# Reviewing a minibinder against a Nocardioides DUF695 protein

This site poses a mixed chemical problem. An exposed strand edge offers backbone hydrogen bonds, a neighbouring helix offers methionine and leucine side chains for burial, and acidic residues lie along the rim. The target is a DUF695 domain-containing protein from Nocardioides, and the binder is an 86-residue minibinder. All structures and binding effects here are computed, not measured in a laboratory.

Target sequence: MTAKTPYAPVLRTQADVEAAWRHLINPLGWPEPRLWFMFIGRDGVPFPQLGQIEEMPAEIDAEGSENVATMMGQLVGDMGFDRVAFLLCRPGGGSPGASDRRNAAELYAACRAAPVPVEVIHLATDKDFWPMPMDMVSTEVA

Starting binder: MLDEPELVLTVEDFNGNEETLKYYSDFPDDLLSDETKEEIKKFLKLVIKIVPKFIKKKLKKKKKAILTLIVLTDDGFYIFKFYEKK

In silico complex, binder last:
């Protein structure tokens, strides 16, 4: 007989992070935009407390992304996490559009400015998950 | 939840009024180490300290924002919600 164990994968690659989001976040289907966040320890293992901000604005402005990054930085610093991973969620289907990429770019920029180490950001639509790596989105705010 | 809360915190709302927040854990006794449980409590204390300022800013621009925290296990999720008291 094996004891139950917490979900504690080692997240080394973008694909590992995407698989973690797929495992944790189901079923899909969003009534409004949301932002999930997950903290990853120095051993690559996610902290067992996951967070969600509901009723996010459809477009995250610089002030909003700065506020999120400040909160993440305080938690990362005080808890000693290695980095934060975000999942942007919104209604509708399709791969990342311009608005999705702009929102990710805002979060990347805010985390860089804080600074807060940030993992590849992903999008969850009503249908699927998509990575939004920094090089895909870095020019959207310029 | 049948048990007493694992953590009882007093926080101030936007008007300076004190409120009591209670944290409950549904974990089996041996699912998480005592060290991990203490880290979760530390995390929740920090979130409660930080979140009211964040929610106050966001709520002035939109409907009520809810921060939901979920503890991850292979068996399921434990959910805590934070929102502005009306």
């Amino acid at each position: 007989m094996t004891a139950k164990t917490p979900y504690a994968p080692v997240l080394r690659t973008q694909a590992d992070v995407e698989a973690a989001w797929r495992h944790l976040i189901n079923p899909l289907g969003w009534p409004e935009p949301r932002l999930w966040f997950m903290f990853i320890g120095r051993d690559g293992v996610p902290f067992p407390q996951l967070g969600q901000i509901e009723e996010m604005p459809a477009e995250i402005d610089a002030e909003g992304s700065e506020n999120v990054a400040t909160m993440m930085g305080q938690l990362v610093g005080d808890m000693g996490f290695d980095r934060v991973a975000f999942l942007l969620c919104r209604p509708g289907g399709g791969s990342p559009g311009a608005s999705d990429r702009r929102n990710a770019a805002e979060l990347y920029a805010a985390c860089r400015a804080a600074p807060v180490p940030v993992e590849v950001i992903h999008l969850a639509t009503d249908k699927d998950f998509w990575p939004m790596p920094m090089d895909m989105v870095s020019t959207e705010v310029a | 939840m049948l048990d007493e809360p694992e953590l009882v915190l007093t926080v101030e709302d936007f008007n300076g009024n004190e409120e009591t927040l209670k944290y409950y854990s549904d974990f089996p006794d041996d699912l998480l180490s005592d060290e991990t449980k203490e880290e979760i409590k530390k995390f929740l204390k920090l979130v409660i300290k930080i979140v009211p300022k964040f929610i106050k800013k966001k709520l002035k621009k939109k409907k009520k924002a809810i921060l939901t925290l979920i503890v991850l296990t292979d068996d399921g999720f434990y959910i805590f919600k934070f929102y502005e008291k009306k």

At the start, the binder's third strand pairs with the target backbone from P48 to E54, while its first helix lays F43, L46, V47, I50 and F54 against the largely nonpolar surface alongside. Each round applies replacements to the template, meaning the best design so far, and is judged against it. Replacements always name binder residues.

## Round 1: K58E and A65L

The model's output for K58E with A65L is improved binding. On the binder helix, K58 only grazes target P57 and G64, whereas E58 hydrogen bonds to target N67. In the loop before the third strand, A65 hardly reaches target E54, while the longer L65 rests on target I53. Either the polar bond or the added burial could account for the gain. Both replacements enter the template.

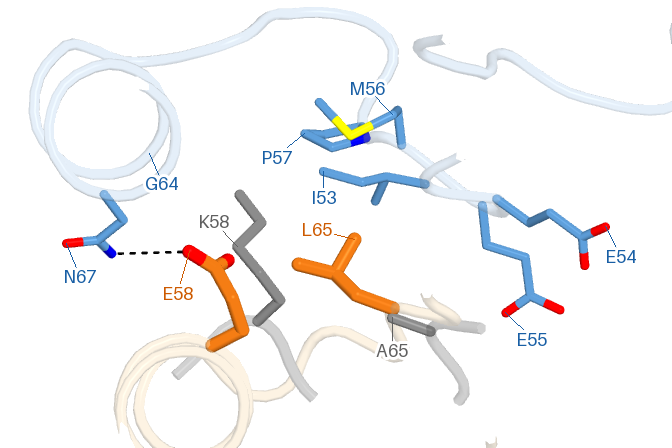
K58E and A65L near target I53, E54, P57, G64 and N67, with old side chains gray, new ones orange and target residues blue. In every panel, a dashed line is a polar contact in that particular model; the text follows the consensus of the predictions, so the two can differ.

## Round 2: T68V and L72K

Once T68V and L72K are in place, binding is expected to stay about level. The strand changes partners: binder position 68 moves its backbone pairing from target Q52 to L50, and position 72 leaves target L24 and P48 for T5 and Y7. This suggests a slipped strand register that serves about equally well. The template is unchanged.

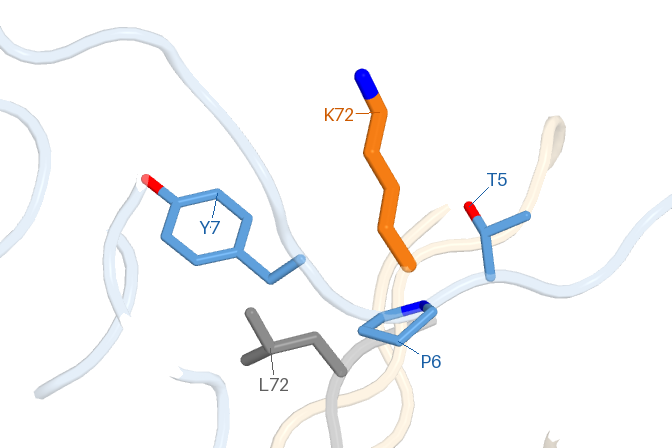
L72K near target T5, P6 and Y7, with the old binder laid onto the new pose.

## Round 3: F43P and F80H

If F43P and F80H are made, predicted binding is far poorer. Binder F43 nestles among target F39, F47, Q49, L75, M79 and F81, while binder F80 merely brushes target Q49. The variant cannot be placed reliably. Proline removes the aromatic ring and tends to disrupt helices, making it the likelier cause, though neither replacement is tested alone. Both are dropped.

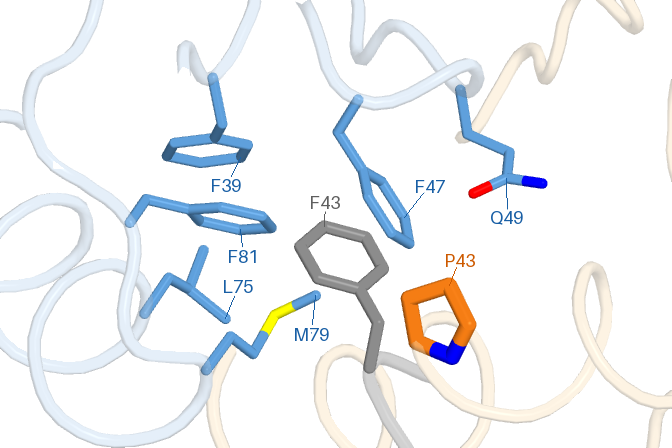
F43P among target F39, F47, Q49, L75, M79 and F81.

## Round 4: I50L

If I50L goes ahead, the variant is predicted to roughly match the template. Both isomers lie against M71, Q74 and L75 on the target helix, so in this setting the patch seems to accept either branching pattern. The template keeps isoleucine.

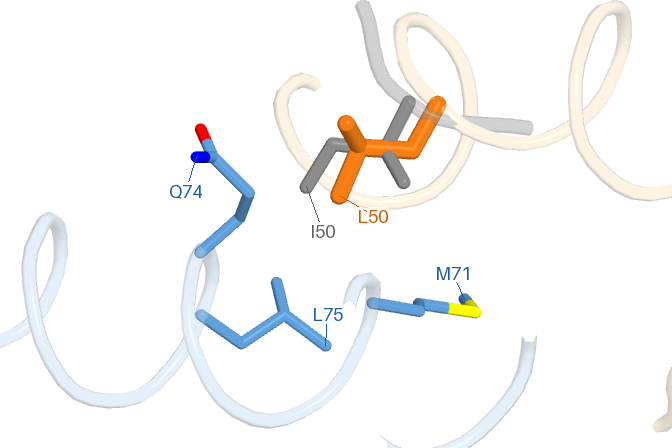
I50L beside target M71, Q74 and L75.

## Round 5: K42R and K81R

Given K42R and K81R, the model expects essentially unaltered binding. On the binder helix, R42 retains lysine's contact with target M79 and adds a hydrogen bond to the backbone of target D78, perhaps gaining little because water competes for it. Position 81, on the binder's fourth strand, has no lasting target contact either way. Neither is kept.

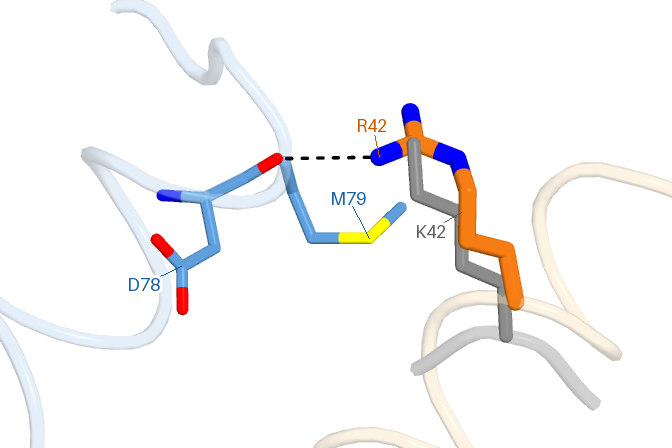
K42R beside target D78 and M79.

## Round 6: I55L and K61R

With I55L and K61R applied, modelled binding is greatly enhanced. Binder K61 leans on target E63, whereas R61 forms salt bridges with both D61 and E63 of the target. Arginine's broad guanidinium group is well suited to spanning neighbouring carboxylates. On the binder strand, L67 also gains target I53 and M71, and L69 gains target F37, though binder D74 loses its backbone bond to target T5.

Binder helix position 55 has no stable target contact before or after, but it could adjust internal packing, so the credit belongs to the pair. Both join the template.

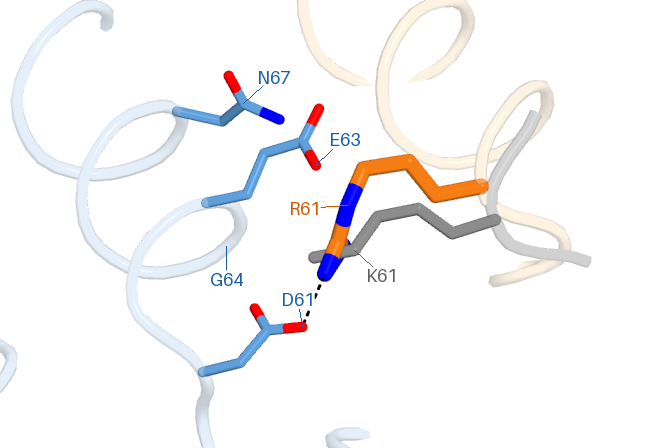
K61R near target D61, E63, G64 and N67.

## Round 7: L32V and E58Q

For L32V with E58Q, the model reports impaired binding. Shortening binder loop residue L32 removes its contact with target P6, and Q58 only skims target N67, to which E58 hydrogen bonds. A neutral amide is generally a weaker acceptor than a carboxylate, but either loss may matter. The template stands.

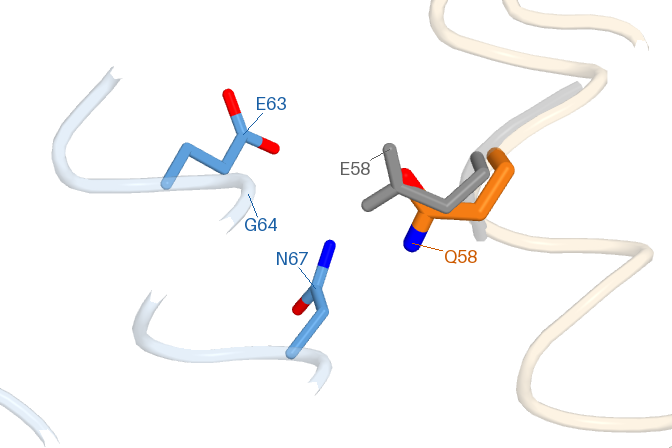
E58Q near target E63, G64 and N67.

## Round 8: L69N and F77E

Once L69N and F77E are introduced, binding is expected to fall sharply. Binder L69 sits against target F37, while the polar N69 scarcely reaches target Q49. On the binder's fourth strand, F77 has no regular target partner and E77 only grazes target H23, L24 and N26. The binder shifts, and its L67 loses target I53 and M71. Lost nonpolar packing is a plausible cause, and the pair is discarded.

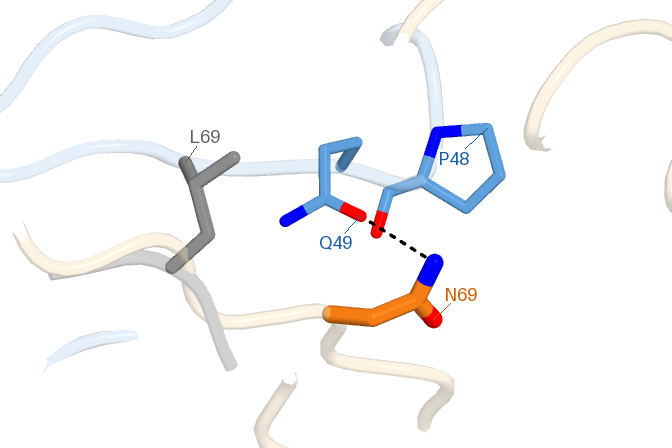
L69N near target P48 and Q49, with the old binder laid onto the new pose.

## Round 9: F77E

If F77E is made alone, binding is predicted to be better. Neither side chain holds a target contact, and binder I66 loses its packing against target E54, so the contacts do not explain the gain. The result does point to L69N as the damaging replacement in round 8. F77E enters the template.

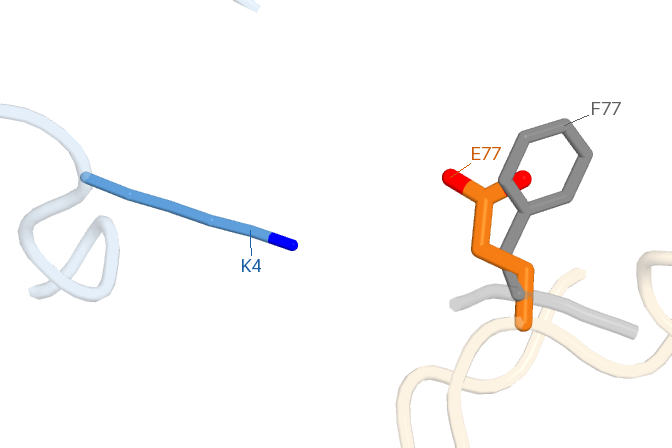
F77E shown with target K4.

## Round 10: L32I and L69N

If L32I and L69N go ahead, the template is predicted to remain much the better binder. Binder position 32 now has no persistent contact with either side chain. L69 touches target F37 and Q49, and N69 keeps neither. The pose moves, and binder L72 loses its backbone bond to target P48. As in round 8, an amide seems a poor substitute for leucine beside an aromatic ring. Neither is retained.

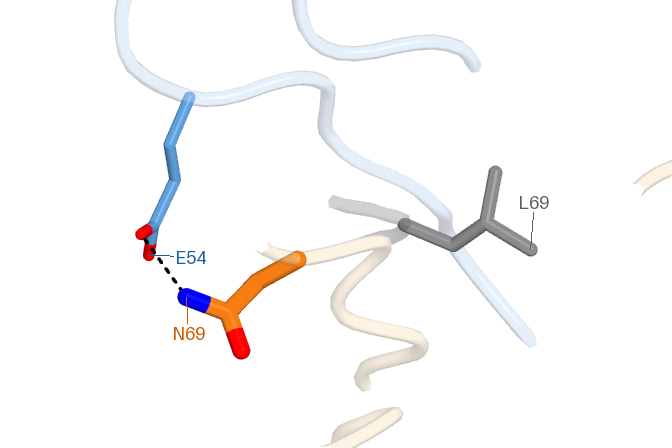
L69N with target E54, the old binder laid onto the new pose.

## Round 11: V47I and E58L

Given V47I and E58L, the model expects severely diminished binding. Binder position 47 stays on target L75. L58 trades the hydrogen bond to target N67 for packing against target I53, M56, P57 and G64. As the binder shifts, its F54 loses target I53 and V68, and its R61 loses the bridge to target D61. New nonpolar contacts may pull the helix out of place, although extra bulk at 47 could contribute. Both are dropped.

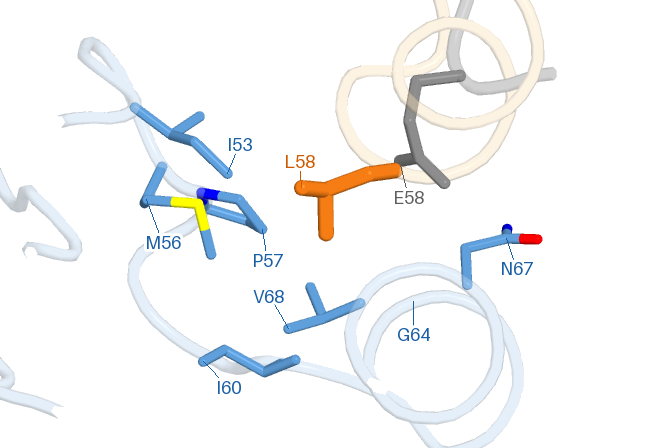
E58L near target I53, M56, P57, G64 and N67.

## Round 12: I50L and K64N

With I50L and K64N applied, computed binding is greatly reduced. Binder L50 keeps target Q74 and L75 but loses M71, which also parts from binder L67. In the binder loop, N64 gives up only a faint touch on target E55. Poorer packing around the methionine is a possible cause, though the replacements are not separated here. The template stays.

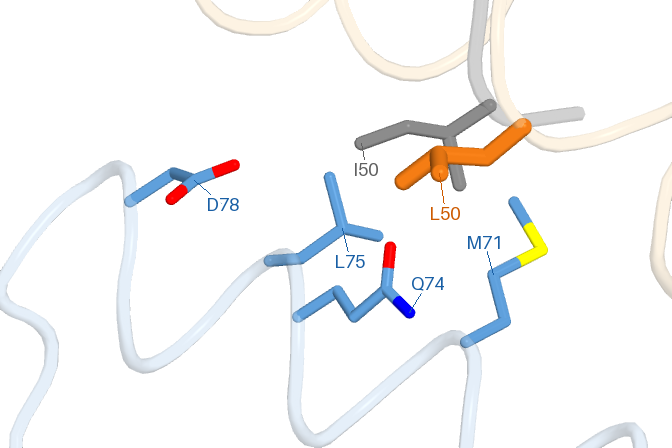
I50L beside target M71, Q74, L75 and D78.

## Round 13: F54M and T68S

The model's output for F54M with T68S is badly impaired binding, with no dependable pose. In the template, binder F54 spans target I53, N67, V68 and M71, and binder T68 pairs with the backbone of target Q52. Methionine lacks the ring's rigid face, and serine favors strands less than threonine does, so either could be responsible. Neither is kept.

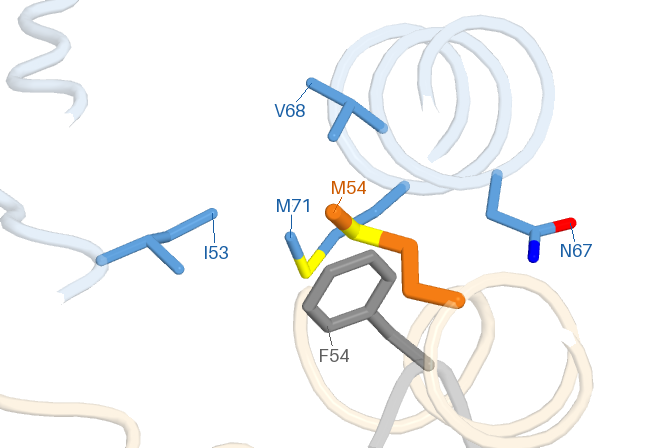
F54M near target I53, N67, V68 and M71, with the variant laid onto the earlier design's pose.

## Round 14: I40E and L67E

Once I40E and L67E are in place, binding is expected to drop steeply. Binder position 40 exchanges packing on target P48 for a hydrogen bond to target Q49. Binder position 67 loses target F37, I53 and M71, and the pose changes. The new bond probably cannot repay the cost of putting charges against nonpolar surfaces. The pair is set aside.

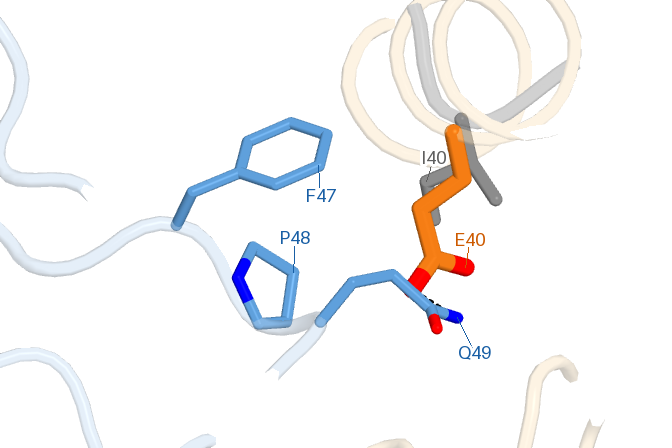
I40E near target F47, P48 and Q49.

## Round 15: F54Q and L65F

If F54Q and L65F are made, predicted binding is much poorer. Of the partners of binder F54, Q54 retains only target M71. Binder F65 keeps target I53 and also reaches M71, but the binder moves and its R61 loses the bridge to target D61. A ring in the loop apparently does not make up for one removed from the helix. The template holds.

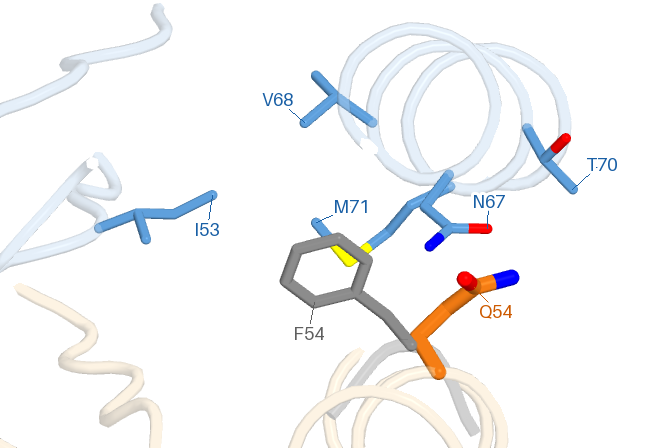
F54Q near target I53, N67, V68, T70 and M71.

## Round 16: T73V

If T73V goes ahead, the template is predicted to be the better binder. This swaps a hydroxyl for a methyl in a binder loop, with no sustained target contact either way. Elsewhere, binder L72 gains target L24 and L50 while binder V47 loses target L75. These mixed changes give no clear explanation. T73 stays.

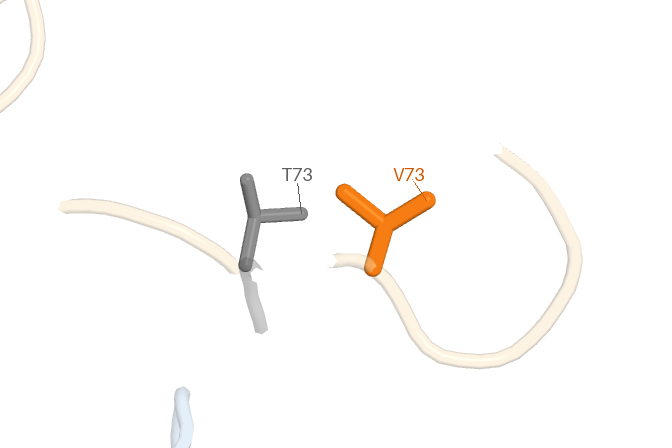
T73V with the old binder laid onto the new pose and no target residue close enough to draw.

## Round 17: E39K and K57N

Given E39K and K57N, the model expects strongly diminished binding. Binder position 39 still rests on target F47 after the charge reversal, while the shorter N57 nearly loses lysine's contact with target N67. Binder I40 and V47 come away from target P48 and L75, respectively. The helix appears less well seated, through either replacement or both, and neither is adopted.

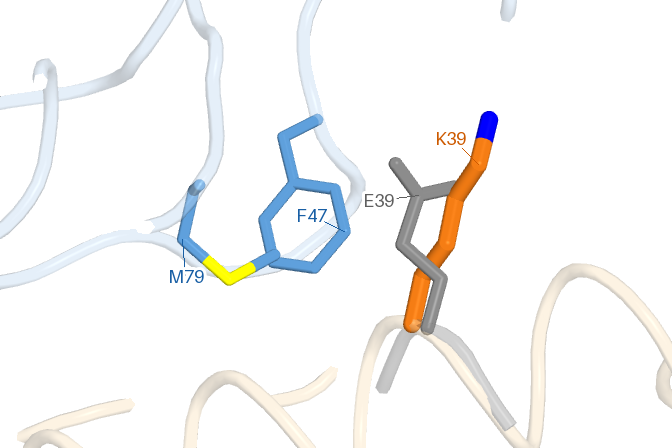
E39K near target F47 and M79.

## Round 18: D75G

With D75G applied, modelled binding is reduced. Binder D75 bridges to target K4 in the starting design, but has no steady partner in this template, and neither does glycine. The changes elsewhere mirror round 16 and leave the result unexplained, though added loop flexibility is one possibility. D75 remains.

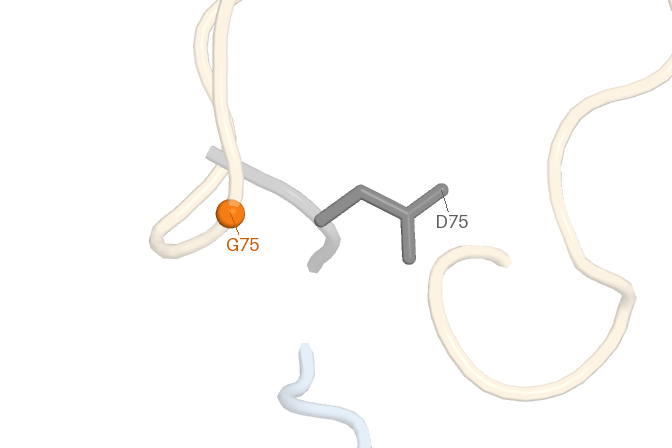
D75G with the old binder laid onto the new pose and no target residue near enough to show.

## Round 19: I50L

For I50L alone, the model now reports severely impaired binding. Binder L50 still meets target M71, Q74 and L75, but the pose shifts: binder F54 loses target I53 and V68, and binder K57 loses target N67. The same replacement is neutral in round 4, before I55L, K61R and F77E, so tolerance for leucine's shape seems to depend on the rest of the binder. I50L could also suffice to explain round 12. Isoleucine is kept.

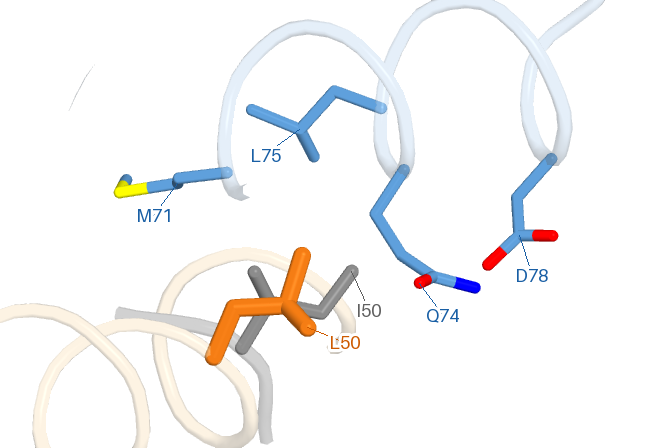
I50L with target M71, Q74, L75 and D78.

## I55L, K58E, K61R, A65L and F77E together

The best design overall is the template from round 9, which carries these replacements and is predicted to bind far better than the start, with a confidently modelled interface.

Final binder: MLDEPELVLTVEDFNGNEETLKYYSDFPDDLLSDETKEEIKKFLKLVIKIVPKFLKKELKRKKKLILTLIVLTDDGEYIFKFYEKK

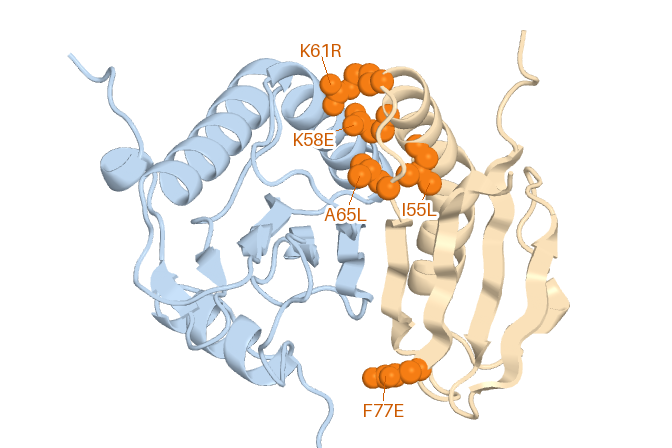
The whole final complex, with the target pale blue, the binder pale orange and side chains that differ from the start as orange spheres.

The predictions favor a binder that pairs with the target's strand edge through the backbones of positions 66, 68, 70 and 72, with nonpolar L67 and L69 covering target F37. On the binder helix, they favor aromatic F43 and F54, with V47 and I50 between them against target L75. Much of this side-chain evidence comes from paired replacements; the cases for L69 and I50 are the most direct.

At the rim, the favored combination is a hydrogen-bond acceptor, binder E58, for target N67; an arginine, binder R61, for target D61 and E63; and a leucine, binder L65, for target I53. Away from steady contact, the predictions prefer binder E77, T73 and D75 for reasons that remain unclear. They argue against proline in the helix, polar or charged side chains at the nonpolar contacts, and assuming that a conservative replacement tolerated in one template will be tolerated in another.